Interviewer: The target is a CENP-V/GFA domain-containing protein from Pseudomonadota: MSKITGGCLCGEVRYEMEGVFNVAVCHCRECQYASGGGPNYIALVPTPAFAFTKGEPRRYTRPGGSGQAVTRIFCADCGTPLVSEIAMPIVAVKLGGLDDPAPYKAGVSVWTCEAQPWHPIDPAAPAFAKNPSG

The starting design is a 67-residue minibinder: QSFLDSLSPAEKRSPAALQERIGERVAEVMRERGGMSYQELMDLIWKYEDEAEEVARKNGGTIHSSR

Modelled complex:
């Protein structure tokens, strides 16, 4: 299985992962803060399939919408948002940090209830007001 | 073999170890299948979390459910 690589704008933080199986776009307000206004486009990667390979990123933790801790991981030198750790055995890797982001497309939109009117929402993909229910 | 059969006694006593093992098993299944849909991924995680929570409960602990 090929490694997929990425990192921050300045190159001080690098990572790799095995495969990208699912891409989601999240419109929640916290994702808007992290993106500077847009939604977050994220690859959902099992935690053991992801590793930082260079540098020491900064971490910021707070309760998310569910009350569960969300840790946002970013480069302290250049500010690039890189990864979110959530209360699941997966990490949410921001597509913007990938070395080759072009081949990925979102298969689901979540938290559209918090989307700004100027956020695009793909009408051909499933969309949920919040997270899909189980 | 079930996910539960692969757990050592030390792992059964550690909620953090149980949650790490869920991630490892999910990664293994994704490699075996060559991928899975968003819903299949969530269903698999929830299945293993339910199994791990039962183990943790029997050993005096709990694990977090992502539901």
């Amino acid at each position: 299985m090929s490694k997929i690589t990425g990192g921050c704008l300045c190159g001080e933080v690098r990572y790799e992962m095995e495969g990208v199986f699912n891409v989601a776009v999240c419109h929640c307000r916290e994702c808007q803060y992290a993106s500077g206004g847009g939604p977050n486009y994220i690859a959902l990667v099992p935690t053991p399939a992801f590793a930082f390979t260079k540098g020491e990123p900064r971490r910021y933790t707070r309760p998310g919408g569910s009350g569960q801790a969300v840790t946002r991981i970013f480069c302290a030198d250049c500010g690039t948002p890189l990864v979110s750790e959530i209360a699941m055995p997966i990490v949410a890797v921001k597509l913007g940090g990938l070395d080759d982001p072009a081949p990925y497309k979102a298969g689901v939109s979540v938290w559209t209830c918090e989307a700004q009117p100027w956020h695009p929402i793909d009408p051909a993909a499933p969309a949920f007001a919040k997270n899909p229910s189980g | 073999q079930s996910f539960l059969d692969s757990l050592s006694p030390a792992e059964k006593r550690s909620p953090a170890a149980l949650q790490e093992r869920i991630g490892e098993r999910v990664a293994e299944v994704m490699r075996e299948r060559g991928g899975m849909s968003y819903q299949e991924l969530m269903d698999l995680i929830w299945k293993y979390e339910d199994e791990a929570e039962e183990v943790a409960r029997k050993n005096g602990g709990t694990i977090h459910s992502s539901r």

Where do they meet?

Designer: Binder helices 2 and 3 cover a mostly nonpolar patch, formed by the target's strand residues F21, L44, P46 and V108 and loop residues M88 and P89. Target E18, N22 and Q68 offer polar contacts. All the structures and outcomes here are computed, so they are plausible but untested by experiment.

Interviewer: How does Y38Q, in helix 3, fare?

Designer: The calculation disfavors it. The tyrosine rests against target N22, L44, V108 and P132, while the glutamine candidate has no reliable placement. A smaller, polar side chain probably cannot replace the ring's broad surface.

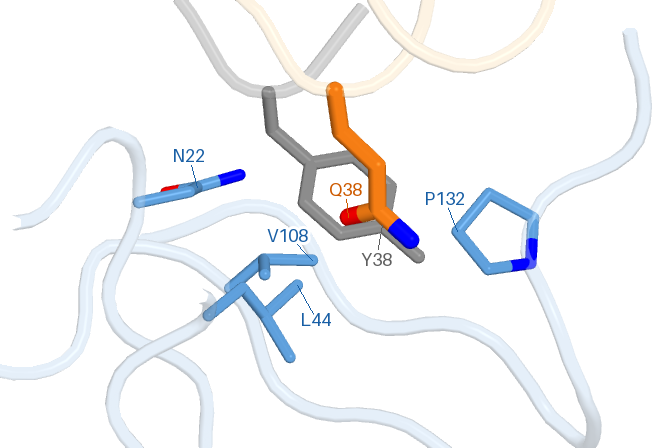
Y38Q is shown with the old side chain gray, the new one orange, and target N22, L44, V108 and P132 blue. Each close-up shows one of several predicted models, with close polar atoms joined by dashes; the text counts only contacts that most of the models share.

Interviewer: What about M30L, in helix 2?

Designer: It is strongly favored and becomes the running best. Methionine touches target F21 and P46, whereas leucine touches V20 and P46, and binder Y38 trades target N22 for V110. The branched, less flexible leucine may fit this nonpolar surface more snugly.

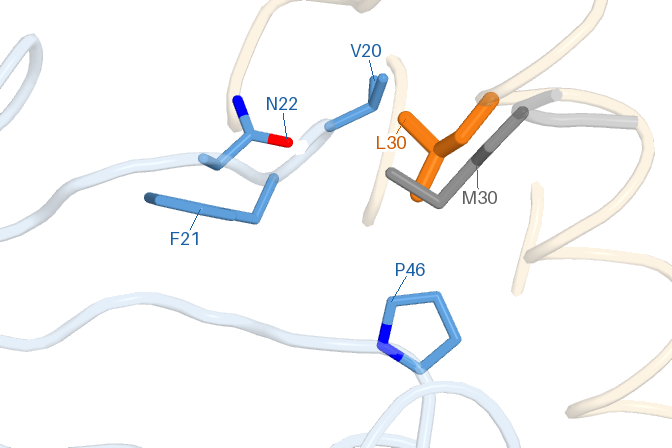
M30L is shown beside target V20, F21, N22 and P46.

Interviewer: And L41M, in helix 3?

Designer: This candidate is strongly disfavored. Leucine lies against target N22, while methionine reaches F21, L44 and I90, and binder Y38 loses target V110. Those contacts don't explain so large a setback.

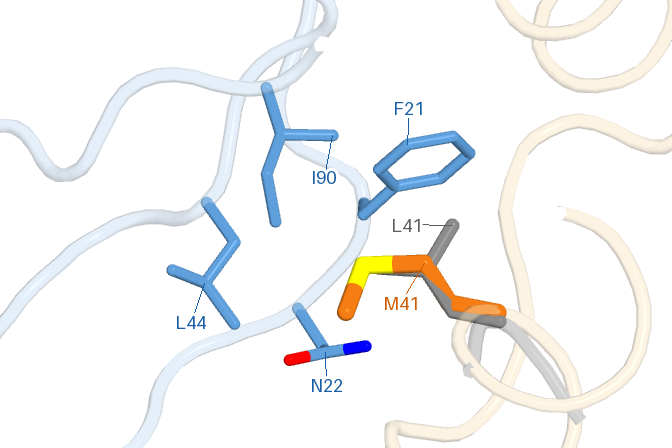
L41M appears with target F21, N22, L44 and I90.

Interviewer: What does V26E+S66R do?

Designer: The calculation strongly disfavors the pair and finds no dependable binding arrangement. Beforehand, V26 in helix 2 grazes target P46, and the binder's loop residue S66 meets target M88. Charges may suit these nonpolar neighbors poorly, but either edit could be responsible.

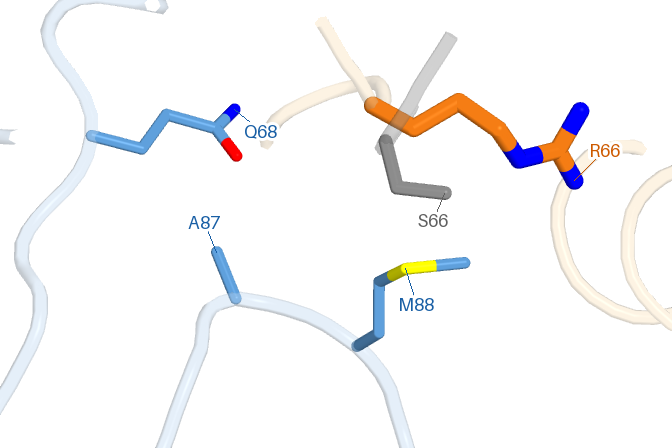
S66R, overlaid on the earlier design's pose, is shown near target Q68, A87 and M88.

Interviewer: How about Y38V+E49M, both in helix 3?

Designer: That is strongly disfavored. Tyrosine spans target A24, L44, V108, V110 and P132, but valine reaches only N22 and V108. Binder position 49 only skims the target either way, and binder M36 loses its backbone hydrogen bond to target N22. Lost aromatic coverage is a plausible cause, though it isn't isolated.

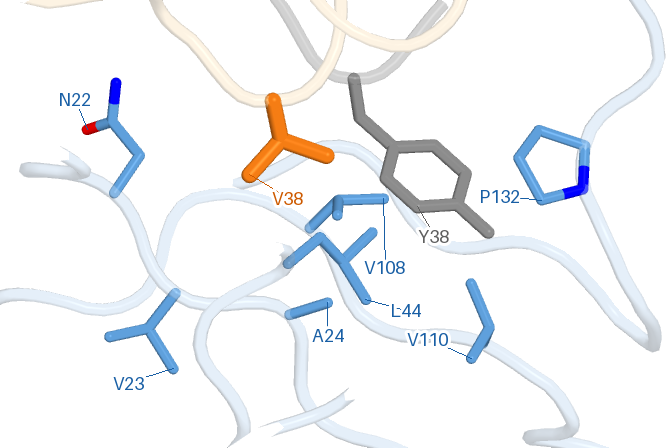
Y38V is shown among target N22, A24, L44, V108, V110 and P132.

Interviewer: What happens with L30G?

Designer: It is disfavored by a wide margin. Leucine's packing against target V20 and P46 gives way to a faint touch on F21, and binder R31 loses its salt bridge to target E18. Glycine probably leaves a gap and may loosen the helix.

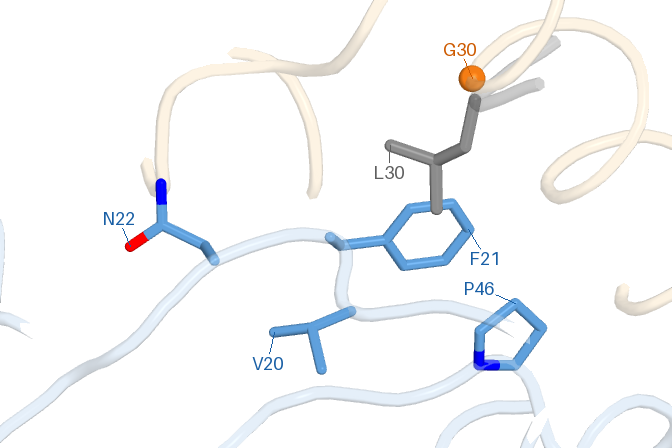
L30G appears beside target V20, F21, N22 and P46.

Interviewer: And Q19E+L41M?

Designer: The pair is strongly disfavored. Q19, in helix 2, rests on target P89, which glutamate hardly reaches. Binder M41 only brushes target N22, L44 and I90, and the salt bridge to target E18 disappears. Since L41M fares badly alone, Q19E's share is unclear.

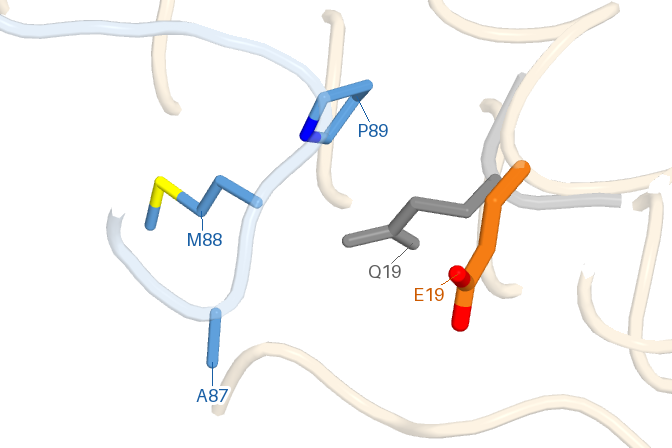
Q19E is shown near target A87, M88 and P89.

Interviewer: What about Q19A by itself?

Designer: The calculation strongly disfavors it. With alanine, the binder cannot be placed with confidence, which suggests that glutamine's reach to target P89 helps seat helix 2.

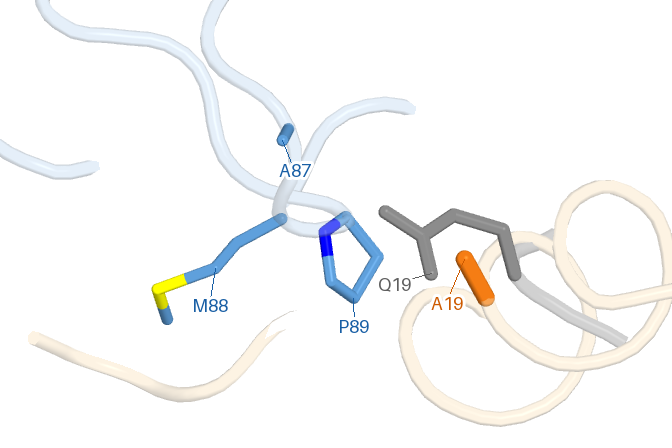
Q19A appears with target A87, M88 and P89.

Interviewer: How does R31K+M36Q come out?

Designer: Strongly disfavored, with no trustworthy model of the complex. In the running best, R31 in helix 2 pairs with target E18, and loop residue M36 makes a backbone hydrogen bond to target N22. Lysine keeps the charge and glutamine keeps the backbone, so those bonds alone don't explain it.

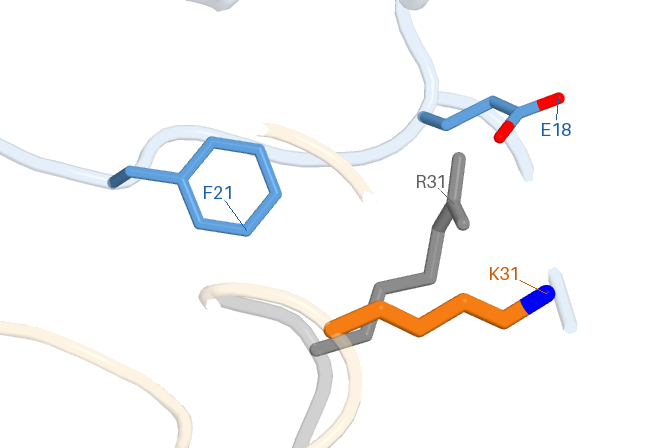
R31K is shown with target E18 and F21.

Interviewer: And Q19E+S65V?

Designer: This too is strongly disfavored, and its placement is uncertain. Before the edits, the binder's loop residue S65 only grazes target Q68, while binder Q19 sits against target P89. Every replacement of Q19 fares poorly, though S65V could contribute here.

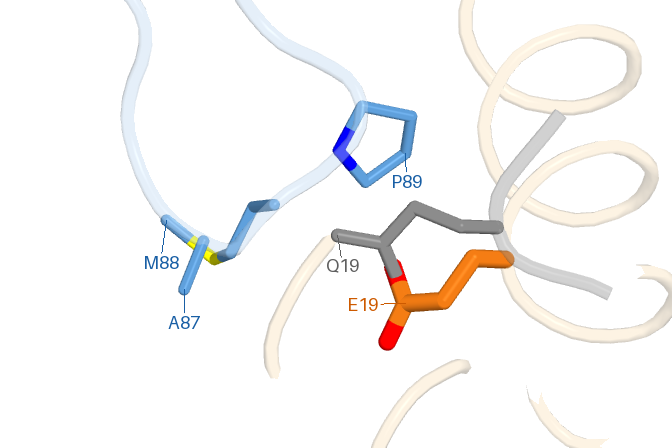
Q19E is drawn beside target A87, M88 and P89.

Interviewer: What does V26W do?

Designer: It is disfavored. Valine scarcely reaches target P46, whereas tryptophan contacts F21, P46, P89 and I90. However, the binder shifts, and its A27, M42 and I45 lose target P46, M88 and P89, respectively. The bulky ring seems to gain contacts at its neighbors' expense.

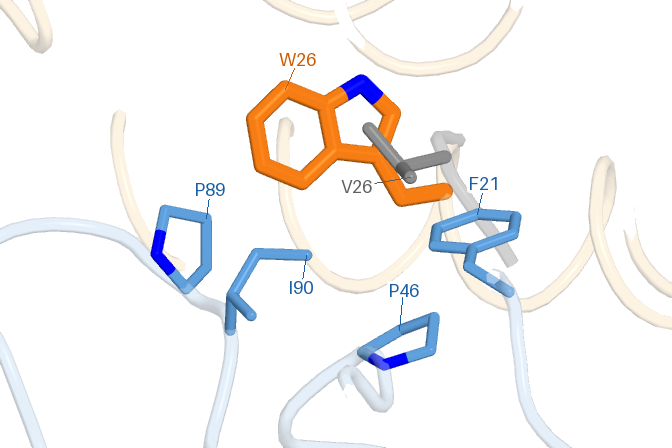
V26W is shown among target F21, P46, P89 and I90.

Interviewer: What about G35P+L41M?

Designer: The calculation favors this pair, and both edits join M30L in the running best. In the loop before helix 3, glycine brushes target V20, and proline brushes V20 and F21. Binder position 41 trades target N22 for F21, L44 and I90, while binder V26 gains target F21, P46 and P89. Because L41M alone is strongly disfavored, proline makes the difference, perhaps by stiffening the loop. Its effect without M41 is unknown.

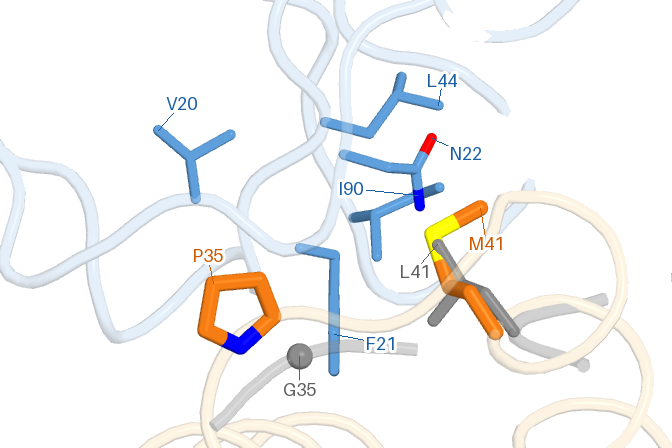
G35P+L41M appears with target V20, F21, N22, L44 and I90.

Interviewer: How does A27L+L30I, in helix 2, fare?

Designer: It is heavily disfavored. Binder position 27 extends its reach from target P46 to P48 and A49. Isoleucine keeps target F21 and P46 but loses G19 and V20, and binder V26 loses its packing. Either the added bulk or isoleucine's branching near the backbone might unseat the helix.

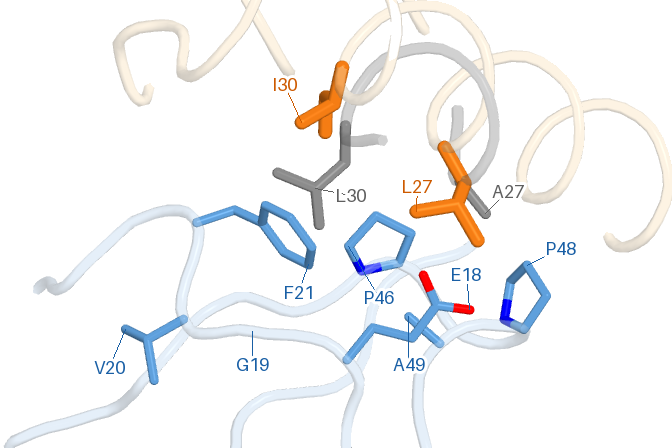
A27L+L30I is shown with target G19, V20, F21, P46, P48 and A49.

Interviewer: And I45L+R67L?

Designer: The calculation disfavors it. In helix 3, position 45 keeps target P89 and I90 but loses M88. The binder's last residue goes from grazing target G134 to lying against M88, and binder H64 loses its hydrogen bond to target Q68. The two edits' effects can't be separated.

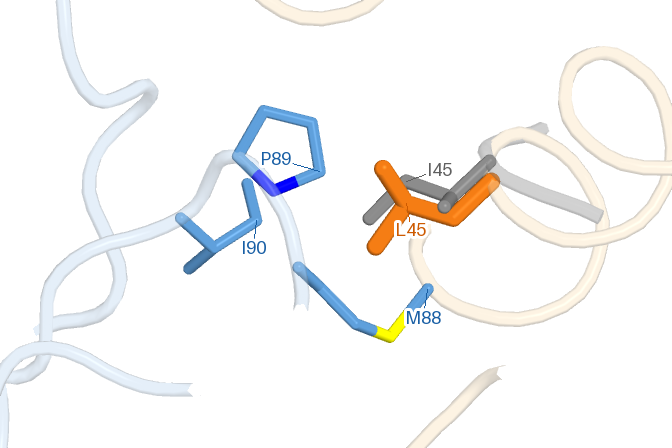
I45L appears beside target M88, P89 and I90.

Interviewer: What happens with L30Y+P35F?

Designer: That candidate is strongly disfavored. Tyrosine retains leucine's partners and adds a hydrogen bond to the backbone of target V20. Phenylalanine replaces proline's light touch with packing against target F21 and N22. Yet binder V26 and A27 both lose target P46, so the rings may displace helix 2, or the loop may miss proline's rigidity.

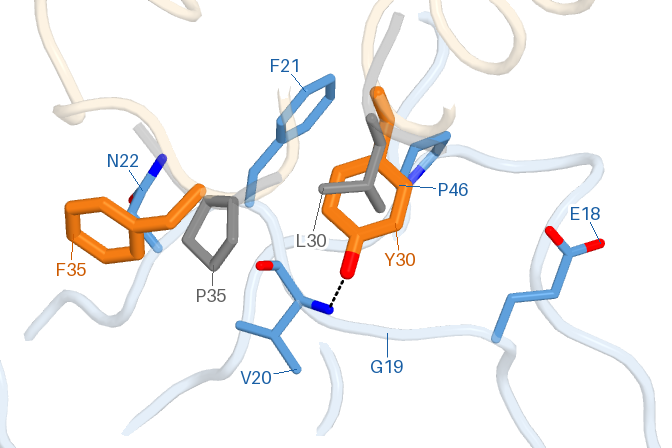
L30Y+P35F is shown with target G19, V20, F21, N22 and P46.

Interviewer: How about V26L+L44Y?

Designer: It is favored, and both edits enter the running best. Binder position 26 keeps target F21 and P46 and swaps P89 for I90, while binder V29 gains target F21. The binder's own L44, in helix 3, touches target F21, but its replacement makes no lasting contact. Leucine at 26 may add reach without tryptophan's bulk, although neither edit can take sole credit.

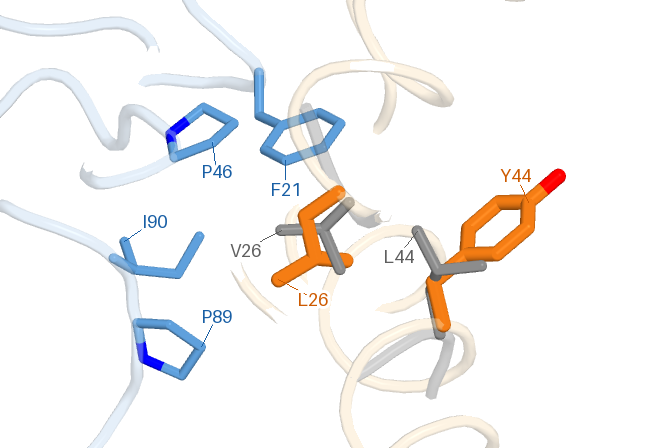
V26L+L44Y appears with target F21, P46, P89 and I90.

Interviewer: What about R31K alone?

Designer: The calculation is about indifferent, so R31 stays. Lysine preserves the salt bridge to target E18, though binder V29 loses target F21. That casts suspicion on M36Q in the earlier pair, but the surrounding sequence has since changed.

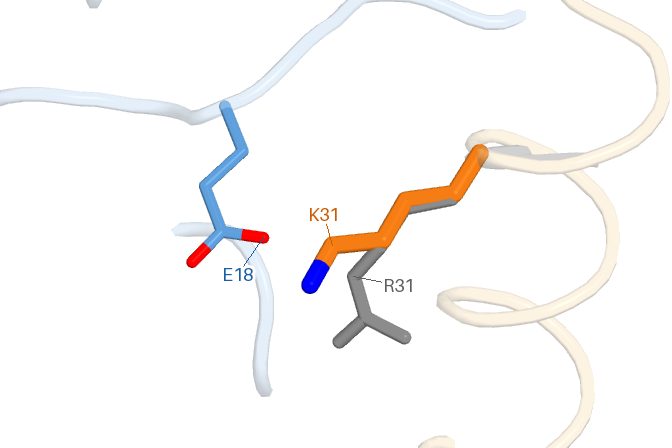
R31K is shown beside target E18.

Interviewer: And I45M+H64A?

Designer: It is neither favored nor disfavored, and the running best stands. Binder position 45 keeps target M88 and trades I90 for P89, while binder M41 picks up target I90. At loop position 64, histidine's packing against target Q68 fades to a graze. Both edits seem tolerated, unless their effects cancel.

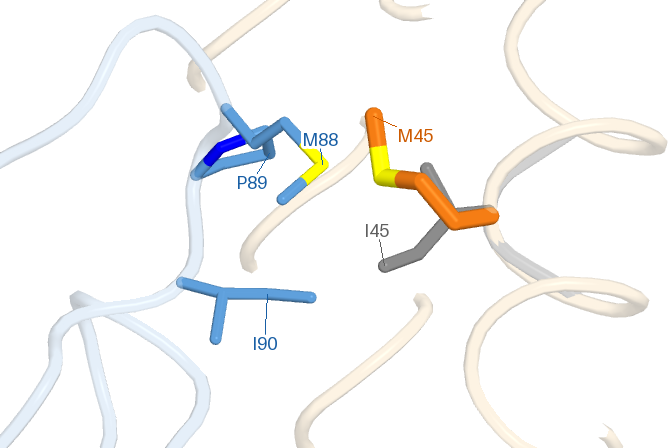
I45M appears with target M88, P89 and I90.

Interviewer: Which design is best overall?

Designer: The one carrying V26L+M30L+G35P+L41M+L44Y, which is strongly favored over the start and has a confidently predicted interface: QSFLDSLSPAEKRSPAALQERIGERLAEVLRERGPMSYQEMMDYIWKYEDEAEEVARKNGGTIHSSR

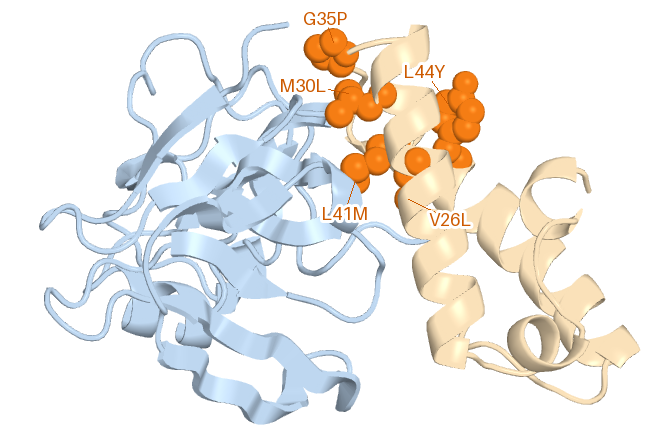
The whole final complex shows the target in pale blue and the binder in pale orange, with side chains that differ from the start as orange spheres.

Interviewer: So what does this target want from a binder?

Designer: The predictions favor medium-sized nonpolar side chains around target F21 and P46, most clearly leucine at binder position 30. Leucine at 26 is favored together with binder Y44, and methionine at 41 only alongside proline at 35. In helix 3, they favor a broad aromatic Y38 over target L44, V108 and P132, with nonpolar residues at 42 and 45 against target M88. The best design also keeps glutamine at 19, a positive charge at 31 facing target E18, and M36 hydrogen bonding through the backbone to target F21 and N22.

They argue against shrinking binder positions 19, 30 or 38, and against tryptophan at 26. Candidates with paired charges at 26 and 66, or paired rings at 30 and 35, also fare poorly. Extra contacts at one position do not assure better predicted binding, especially when its neighbors lose theirs.